# Mutations in a minibinder against a glutaredoxin domain-containing protein

The binder covered a patch of loops and adjoining helices on a glutaredoxin domain-containing protein from Gammaproteobacteria. A tryptophan and two leucines gave this surface a hydrophobic center, bordered by threonine and tyrosine on one side and by glutamine and arginine on the other. Every statement about binding here came from a prediction, and neither structures nor outcomes were measured.

Target sequence: MTDTKHRDPLSVQELIASSAHPVTLFSLSWCTYCHAAKQLFRQLNVACRVVELDTGEYREPVLNQRLRKELHHMTGSNTLPQVFVGAESVGGYTDTQAALRSGRLKKLLEPYAITLPAGSSR

Starting binder, 72 residues: SNEDVSEEEFEELVKKFEAKKERLIKIGKEKGDEVLLNDIAMFEQQLKDFREQGDRRGYKKVFLNFLNKFKQ

Predicted starting complex, target first:
């Protein structure tokens, strides 16, 4: 039986795999921590794919609920934002800030030849 | 115009949020709508954070987003 998953991104894993950027940010348009996460990556000069779950095609209720459940399964969290570097879950905004401070975010980005600005570990 | 939020207006925003939240939670539980319930919880946390920071303008902005999202 032919696998049809290439026709449409139907999962979190497919959304991440189809991204042109190593960082994927799952977001809600009204969420202040989601805006803060976007600002953090902008300040770091790191491009990311933003997947807004409450606008466009992802707001359709059945798809939205499935993607929210999948995110919860992958991350252990029902909240947004959720940040991925490649397939690796970083977590929400607070987790991403902690990963920056600890140097973990830098290590996750190294395979993609991304260098963080000086002083960004503060 | 001035967007300052008086203590009286702030108290009214809190009262309106709590009342609408209670109604929406009831709906979410009746329909088994986990996305609705999780979204309400995130709005509540954002409002709580702004209240703890003493940021009444931020509180009002999030409250207006909440009303807009749940217009029905």
């Amino acid at each position: 039986m032919t696998d049809t998953k290439h026709r449409d991104p139907l999962s979190v894993q497919e959304l991440i795999a189809s991204s042109a950027h190593p960082v994927t940010l799952f977001s809600l348009s009204w969420c202040t921590y989601c805006h803060a996460a976007k600002q953090l990556f902008r300040q770091l000069n790191v491009a990311c794919r933003v997947v807004e779950l409450d606008t466009g095609e992802y707001r359709e209720p059945v798809l939205n609920q499935r993607l929210r459940k999948e995110l919860h399964h992958m991350t252990g969290s029902n909240t947004l934002p959720q940040v991925f570097v490649g397939a690796e879950s970083v977590g929400g905004y607070t987790d991403t800030q902690a990963a920056l401070r600890s140097g973990r975010l830098k290590k996750l980005l190294e395979p993609y030849a991304i260098t963080l600005p000086a002083g960004s570990s503060r | 115009s001035n967007e300052d939020v008086s203590e009286e207006e702030f108290e009214e925003l809190v009262k309106k949020f709590e009342a609408k939240k209670e109604r929406l939670i009831k709906i979410g539980k009746e329909k088994g709508d986990e996305v609705l319930l999780n979204d309400i919880a995130m709005f509540e946390q954002q409002l709580k954070d702004f209240r703890e920071q003493g940021d009444r303008r931020g509180y009002k902005k999030v409250f207006l987003n909440f009303l807009n999202k749940f217009k029905q």

The binder's second helix supplied most of the interface, and its third helix also reached target Trp30. Each trial was made on, and compared with, the best design so far, called the template.

## Trial 1: V35I and M42F

The V35I and M42F variant ranked far lower. In the template's second helix, Val35 rested against target Gln65 and Arg68, and Met42 lay among target Leu28, Trp30, Thr79 and Leu80. The variant had no reliable pose. A rigid ring may fit there less well than flexible methionine, although the mutations were not separated.

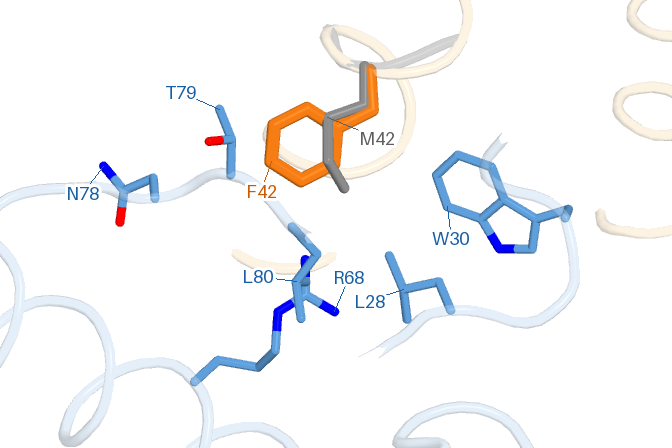
M42F laid onto the template's pose near target Leu28, Trp30 and Leu80, with the old side chain gray, the new one orange and target residues blue. In every panel, a dashed line is a polar contact in that particular model; the description keeps to bonds found in a majority of the models.

## Trial 2: E34Q and N38Y

Together, E34Q and N38Y were expected to reduce affinity greatly. Binder Glu34 had made no stable contact, whereas Asn38 touched target Asn78. The variant could not be placed confidently, perhaps because tyrosine was too bulky beside that loop.

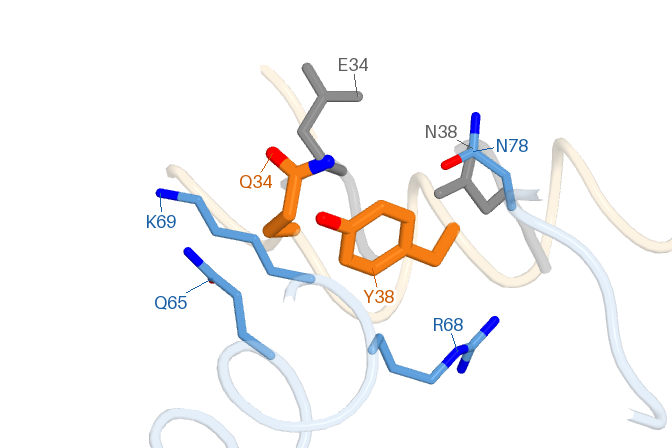
N38Y and E34Q with target Gln65, Arg68, Lys69 and Asn78.

## Trial 3: E34Q and F43Y

Pairing E34Q with F43Y lowered the ranking. The pose changed, with binder Gln34 now meeting target Pro61 and Tyr43 lying against target Trp30, as phenylalanine had. These contacts did not explain the decline.

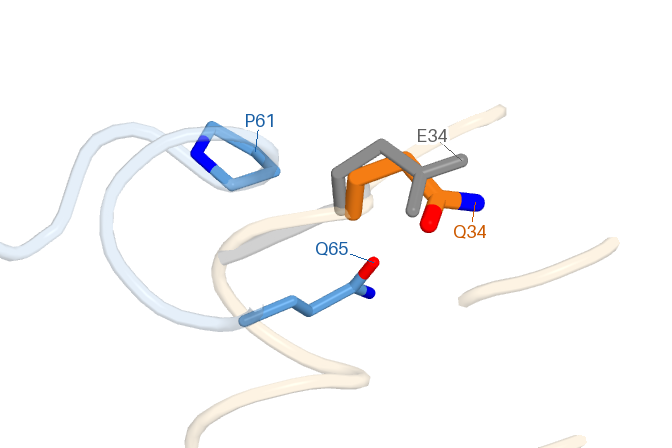
E34Q near target Pro61 and Gln65, with the old binder laid onto the new pose.

## Trial 4: D39F and M42L

With D39F and M42L, the design ranked much lower. Binder Asp39 had contacted target Trp30 and formed a salt bridge with target Arg68. No dependable pose emerged. Phenylalanine cannot supply that charge, and branched leucine may have fitted poorly in methionine's place.

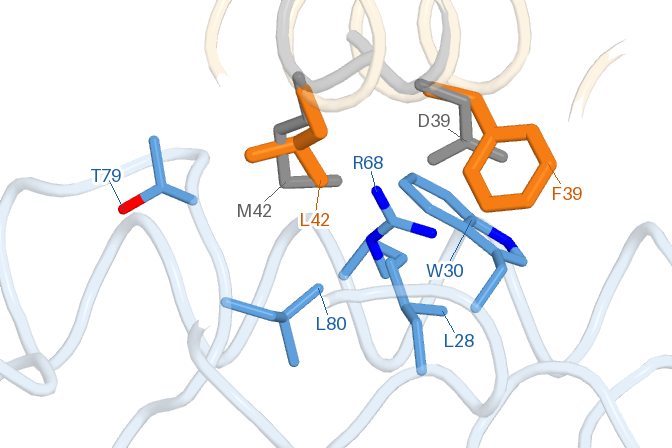
M42L and D39F laid onto the template's pose beside target Leu28, Trp30 and Arg68.

## Trial 5: V35G and Q46A

A large reduction in affinity was predicted for V35G with Q46A. Binder Gln46 had touched target Trp30 and hydrogen-bonded to target Thr32, including its backbone. The variant's placement was uncertain, but alanine cannot make those bonds, and glycine may have weakened both packing and the helix.

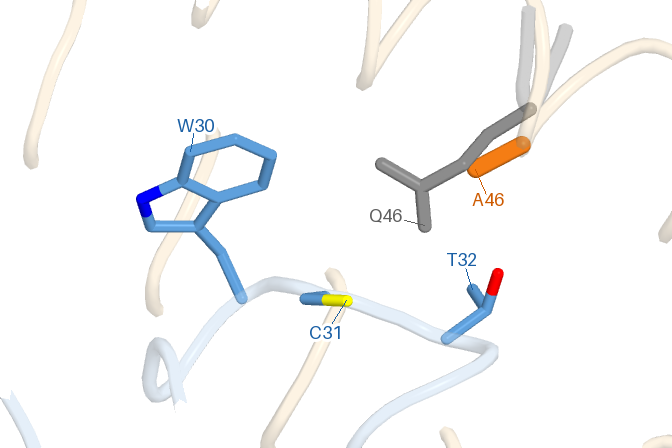
Q46A with target Trp30, Cys31 and Thr32.

## Trial 6: M42T and K69Y

M42T with K69Y ranked far below the template. Binder Lys69, in the third helix, had leaned on target Trp30. The variant lacked a trustworthy pose, possibly because threonine was too short and polar to replace binder Met42.

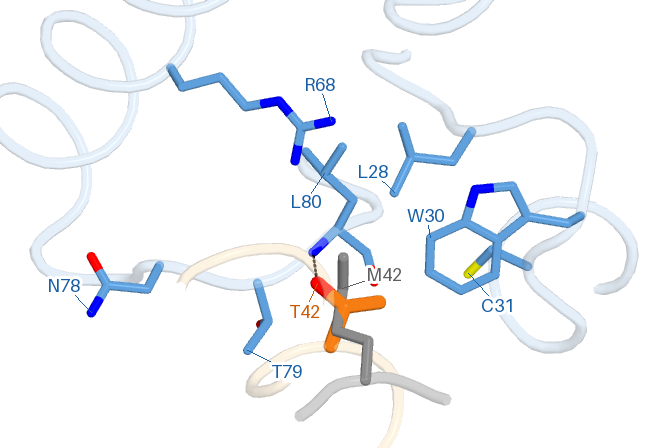
M42T amid target Leu28, Trp30, Thr79 and Leu80.

## Trial 7: V35N and K69V

The mutations V35N and K69V were expected to reduce affinity. Binder Asn35 still touched target Arg68 but lost target Gln65. Binder Val69 kept the contact with target Trp30, and binder Asn65 gained one, suggesting that the cost lay at position 35.

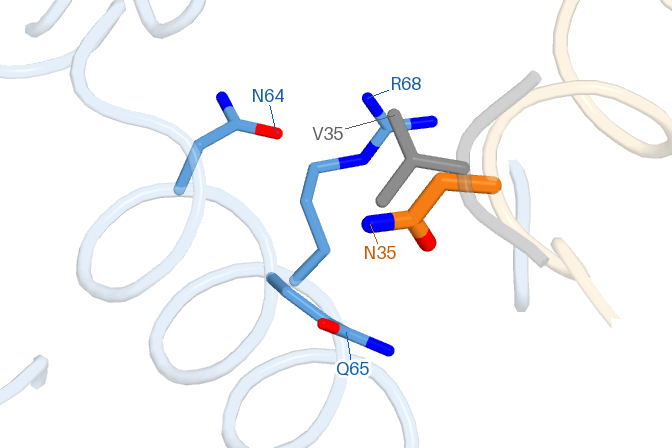
V35N beside target Asn64, Gln65 and Arg68.

## Trial 8: F43Y and K69R

The design carrying F43Y and K69R ranked lower. Target Trp30 gained a hydrogen bond from binder Tyr43 and a contact from binder Asn65. However, binder Arg69 left that ring and sat near target Arg68, where repulsion between like charges may have outweighed the gains.

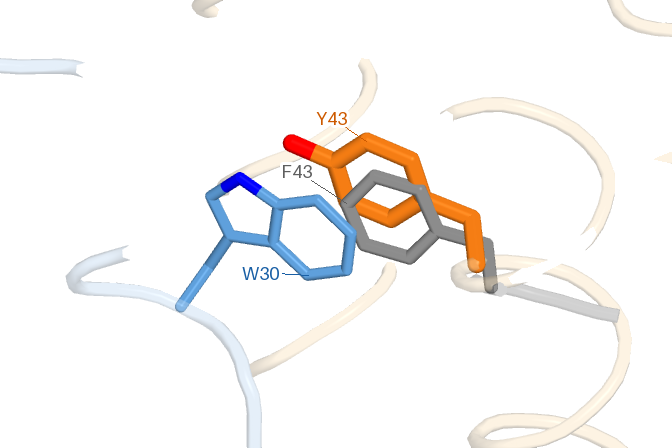
F43Y next to target Trp30.

## Trial 9: I27L and K69F

Predicted affinity was reduced by I27L with K69F. Binder Ile27, in the first helix, had no lasting target contact. Without a reliable pose, it was unclear whether phenylalanine could take over lysine's place against target Trp30.

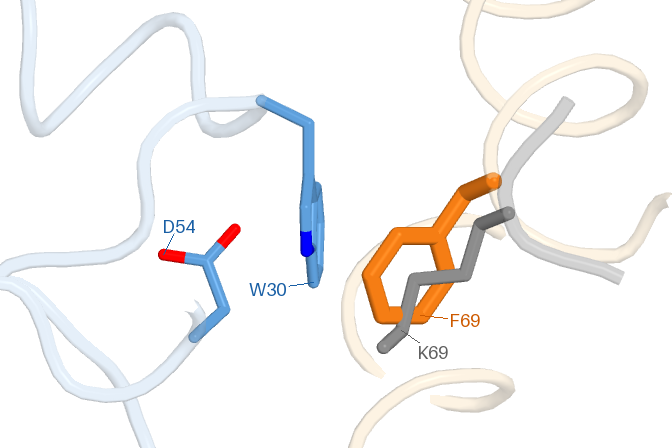
K69F with target Trp30 and Asp54.

## Trial 10: D39W and M42T

Combining D39W and M42T gave a far lower ranking. No convincing pose was found. The pair removed both the charge facing target Arg68 and the long side chain reaching the target's leucines, and either loss could have been responsible.

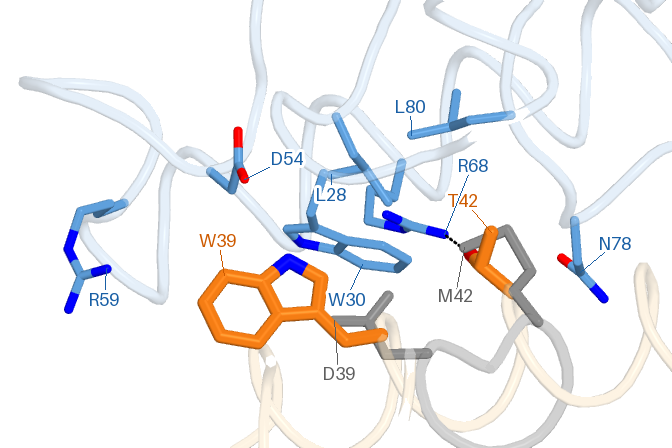
M42T and D39W near target Leu28, Trp30, Arg68 and Leu80.

## Trial 11: V35A and M42L

V35A and M42L were expected to reduce affinity sharply. Both binder positions stayed nonpolar, yet the variant could not be positioned reliably. Side-chain length and shape therefore seemed to matter beyond hydrophobicity alone.

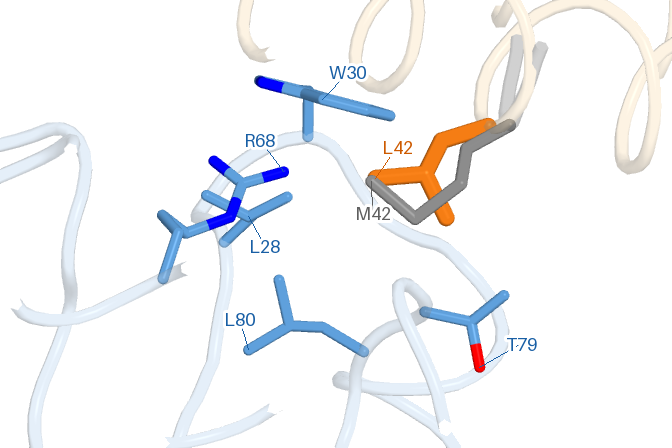
M42L laid onto the template's pose among target Leu28, Trp30, Thr79 and Leu80.

## Trial 12: D39E and D49S

The D39E and D49S variant ranked much lower. Binder Asp49 had hydrogen-bonded to target Tyr33, and the new complex was poorly defined. Serine may have missed that partner, or the longer glutamate may have strained the salt bridge to target Arg68.

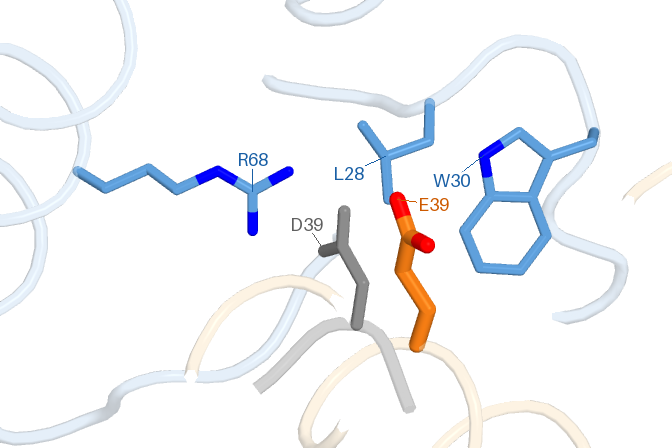
D39E with target Leu28, Trp30 and Arg68.

## Trial 13: N68R and K69V

Together, N68R and K69V were expected to enhance affinity, and both entered the template. Binder Arg68 only grazed target Trp30, where asparagine had made no stable contact, while Val69 stayed against the ring. Compact, uncharged valine may suit a tryptophan near a target arginine. However, K69V had ranked lower alongside V35N, and neither mutation was tested alone.

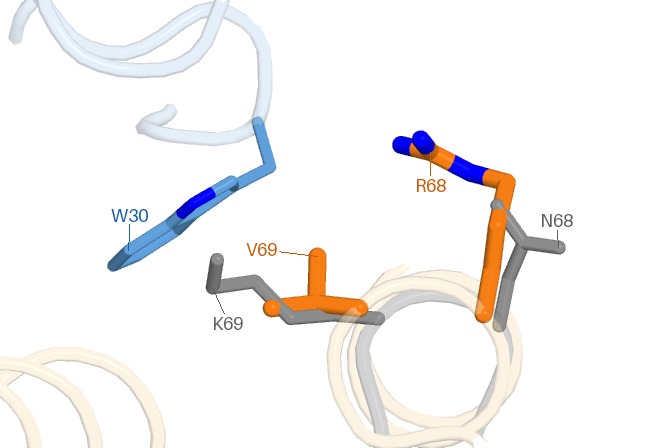
K69V and N68R beside target Trp30.

## Trial 14: D49Q and V62F

D49Q with V62F ranked far below the new template. Binder Val62, in the third helix, had only brushed target Thr32, and the variant had no credible pose. Phenylalanine may have crowded this edge, or glutamine may have disrupted the bond to target Tyr33.

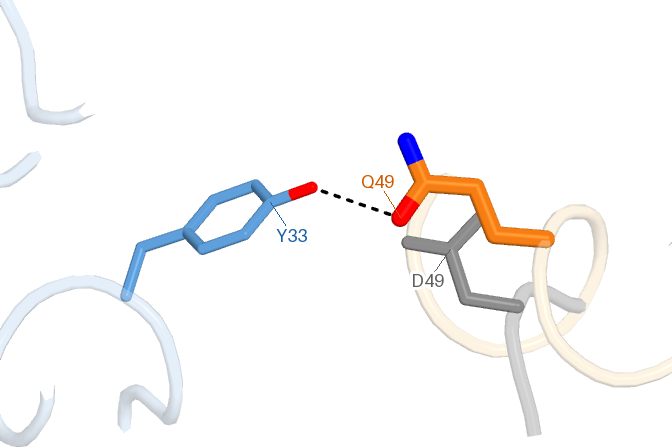
D49Q next to target Tyr33.

## Trial 15: N38D and Q46H

Introducing N38D and Q46H was expected to reduce affinity greatly. Binder Asp38 retained the contact with target Asn78. Binder His46 lay against target Tyr33 but lacked glutamine's hydrogen bonds to target Thr32, the likelier source of the loss.

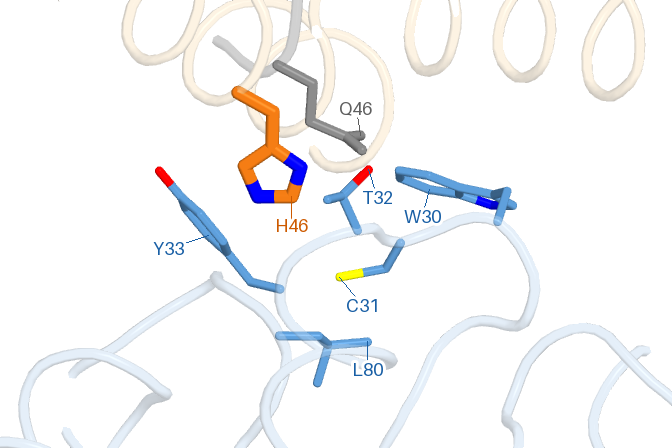
Q46H with target Trp30, Thr32 and Tyr33.

## Trial 16: N38D and K71P

The N38D and K71P variant ranked higher and became the template. Binder Asp38 still met target Asn78, and Pro71, in the binder's terminal loop, had no persistent target contact, like the lysine before it. Binder Gln46 gained contact with target Tyr33, suggesting a subtle adjustment that could not be assigned to either mutation.

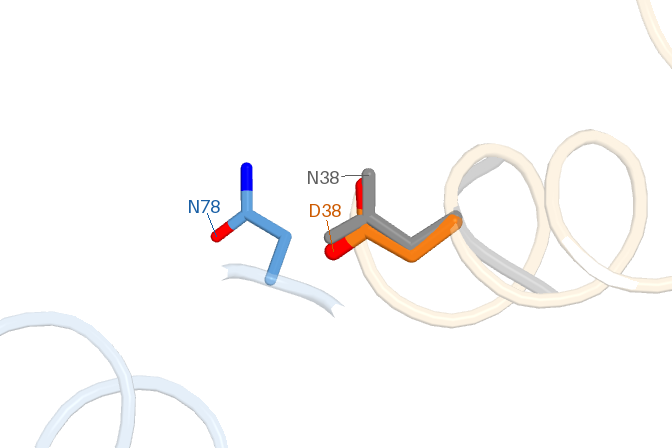
N38D beside target Asn78.

## Trial 17: E3A and Q46H

With E3A and Q46H, the design ranked far lower. Binder position 3, in a loop, stayed off the interface. Binder His46 touched target Cys31 and Tyr33, but the hydrogen bonds to target Thr32 vanished again, strengthening the inference that they mattered.

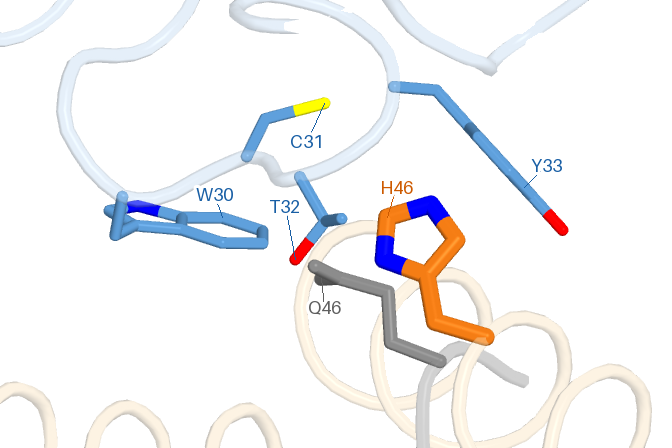
Q46H near target Cys31, Thr32 and Tyr33.

## Trial 18: I27L and G58L

I27L and G58L left the ranking essentially unchanged and were not kept. Neither position, in the binder's first and third helices respectively, engaged the target before or after. Binder Gln46 lost its packing against target Thr32 without evident cost.

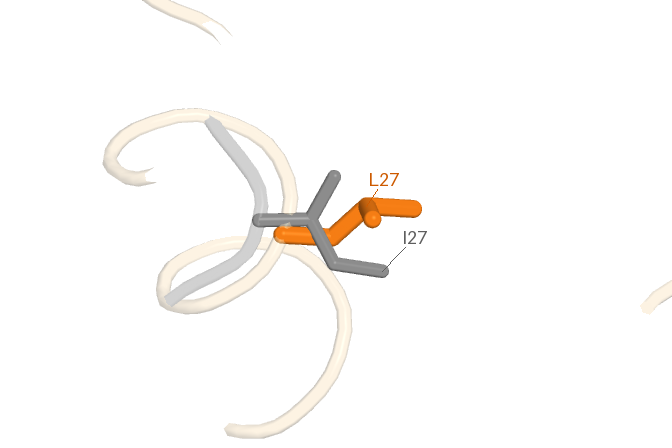
I27L, with no target residue close enough to be drawn.

## Trial 19: M42V and R68Y

A large reduction in affinity was expected from M42V with R68Y. Binder Val42 no longer reached target Leu80, and binder position 68 had no stable contact either way. Binder Val35 and Asp38 lost target Arg68 and Asn78, respectively. New polar links, from binder Glu34 to target Gln65 and Lys69 and from binder Gln46 to the target's Tyr33 backbone, apparently did not compensate.

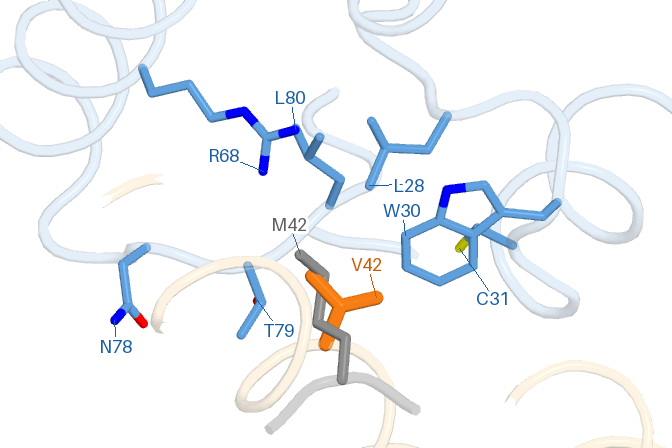
M42V among target Leu28, Trp30, Thr79 and Leu80.

## The design with N38D, N68R, K69V and K71P

The best design came from trial 16 and ranked far higher than the start. Its confidently predicted interface retained the original salt bridge and hydrogen bonds. It also placed binder Phe50 against target Thr32, and binder Asn65 and Val69 against target Trp30.

Final sequence: SNEDVSEEEFEELVKKFEAKKERLIKIGKEKGDEVLLDDIAMFEQQLKDFREQGDRRGYKKVFLNFLRVFPQ

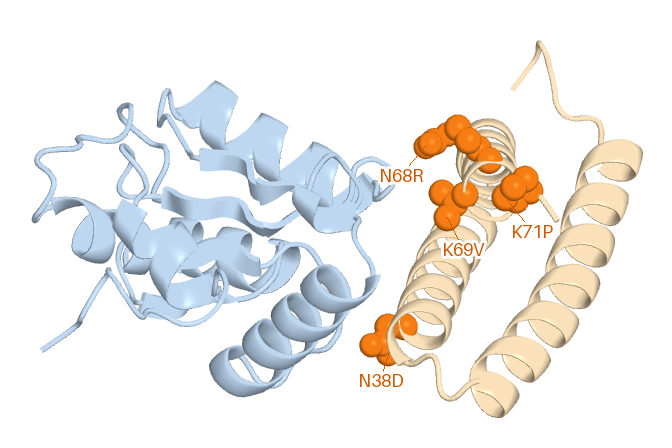
The final complex, with the target pale blue, the binder pale orange and side chains that differ from the start as orange spheres.

## What the predictions favored

The predictions favored a binder that surrounded target Trp30 and made polar contacts on either side. At the center, binder position 42 appeared to need long, flexible methionine, since every variant with phenylalanine, leucine, threonine or valine there ranked far lower. The preferred polar anchors were binder Asp39 for target Arg68, Gln46 for target Thr32 and Asp49 for target Tyr33. Binder Val35, Phe43 and Val69 supplied nonpolar packing, and a small polar or acidic residue suited position 38.

The predictions argued against replacing the methionine or the anchors, against altering Val35, and against tyrosine at binder positions 38 and 43 or an aromatic residue or arginine at 69. Because all mutations came in pairs, each of these preferences remained an inference.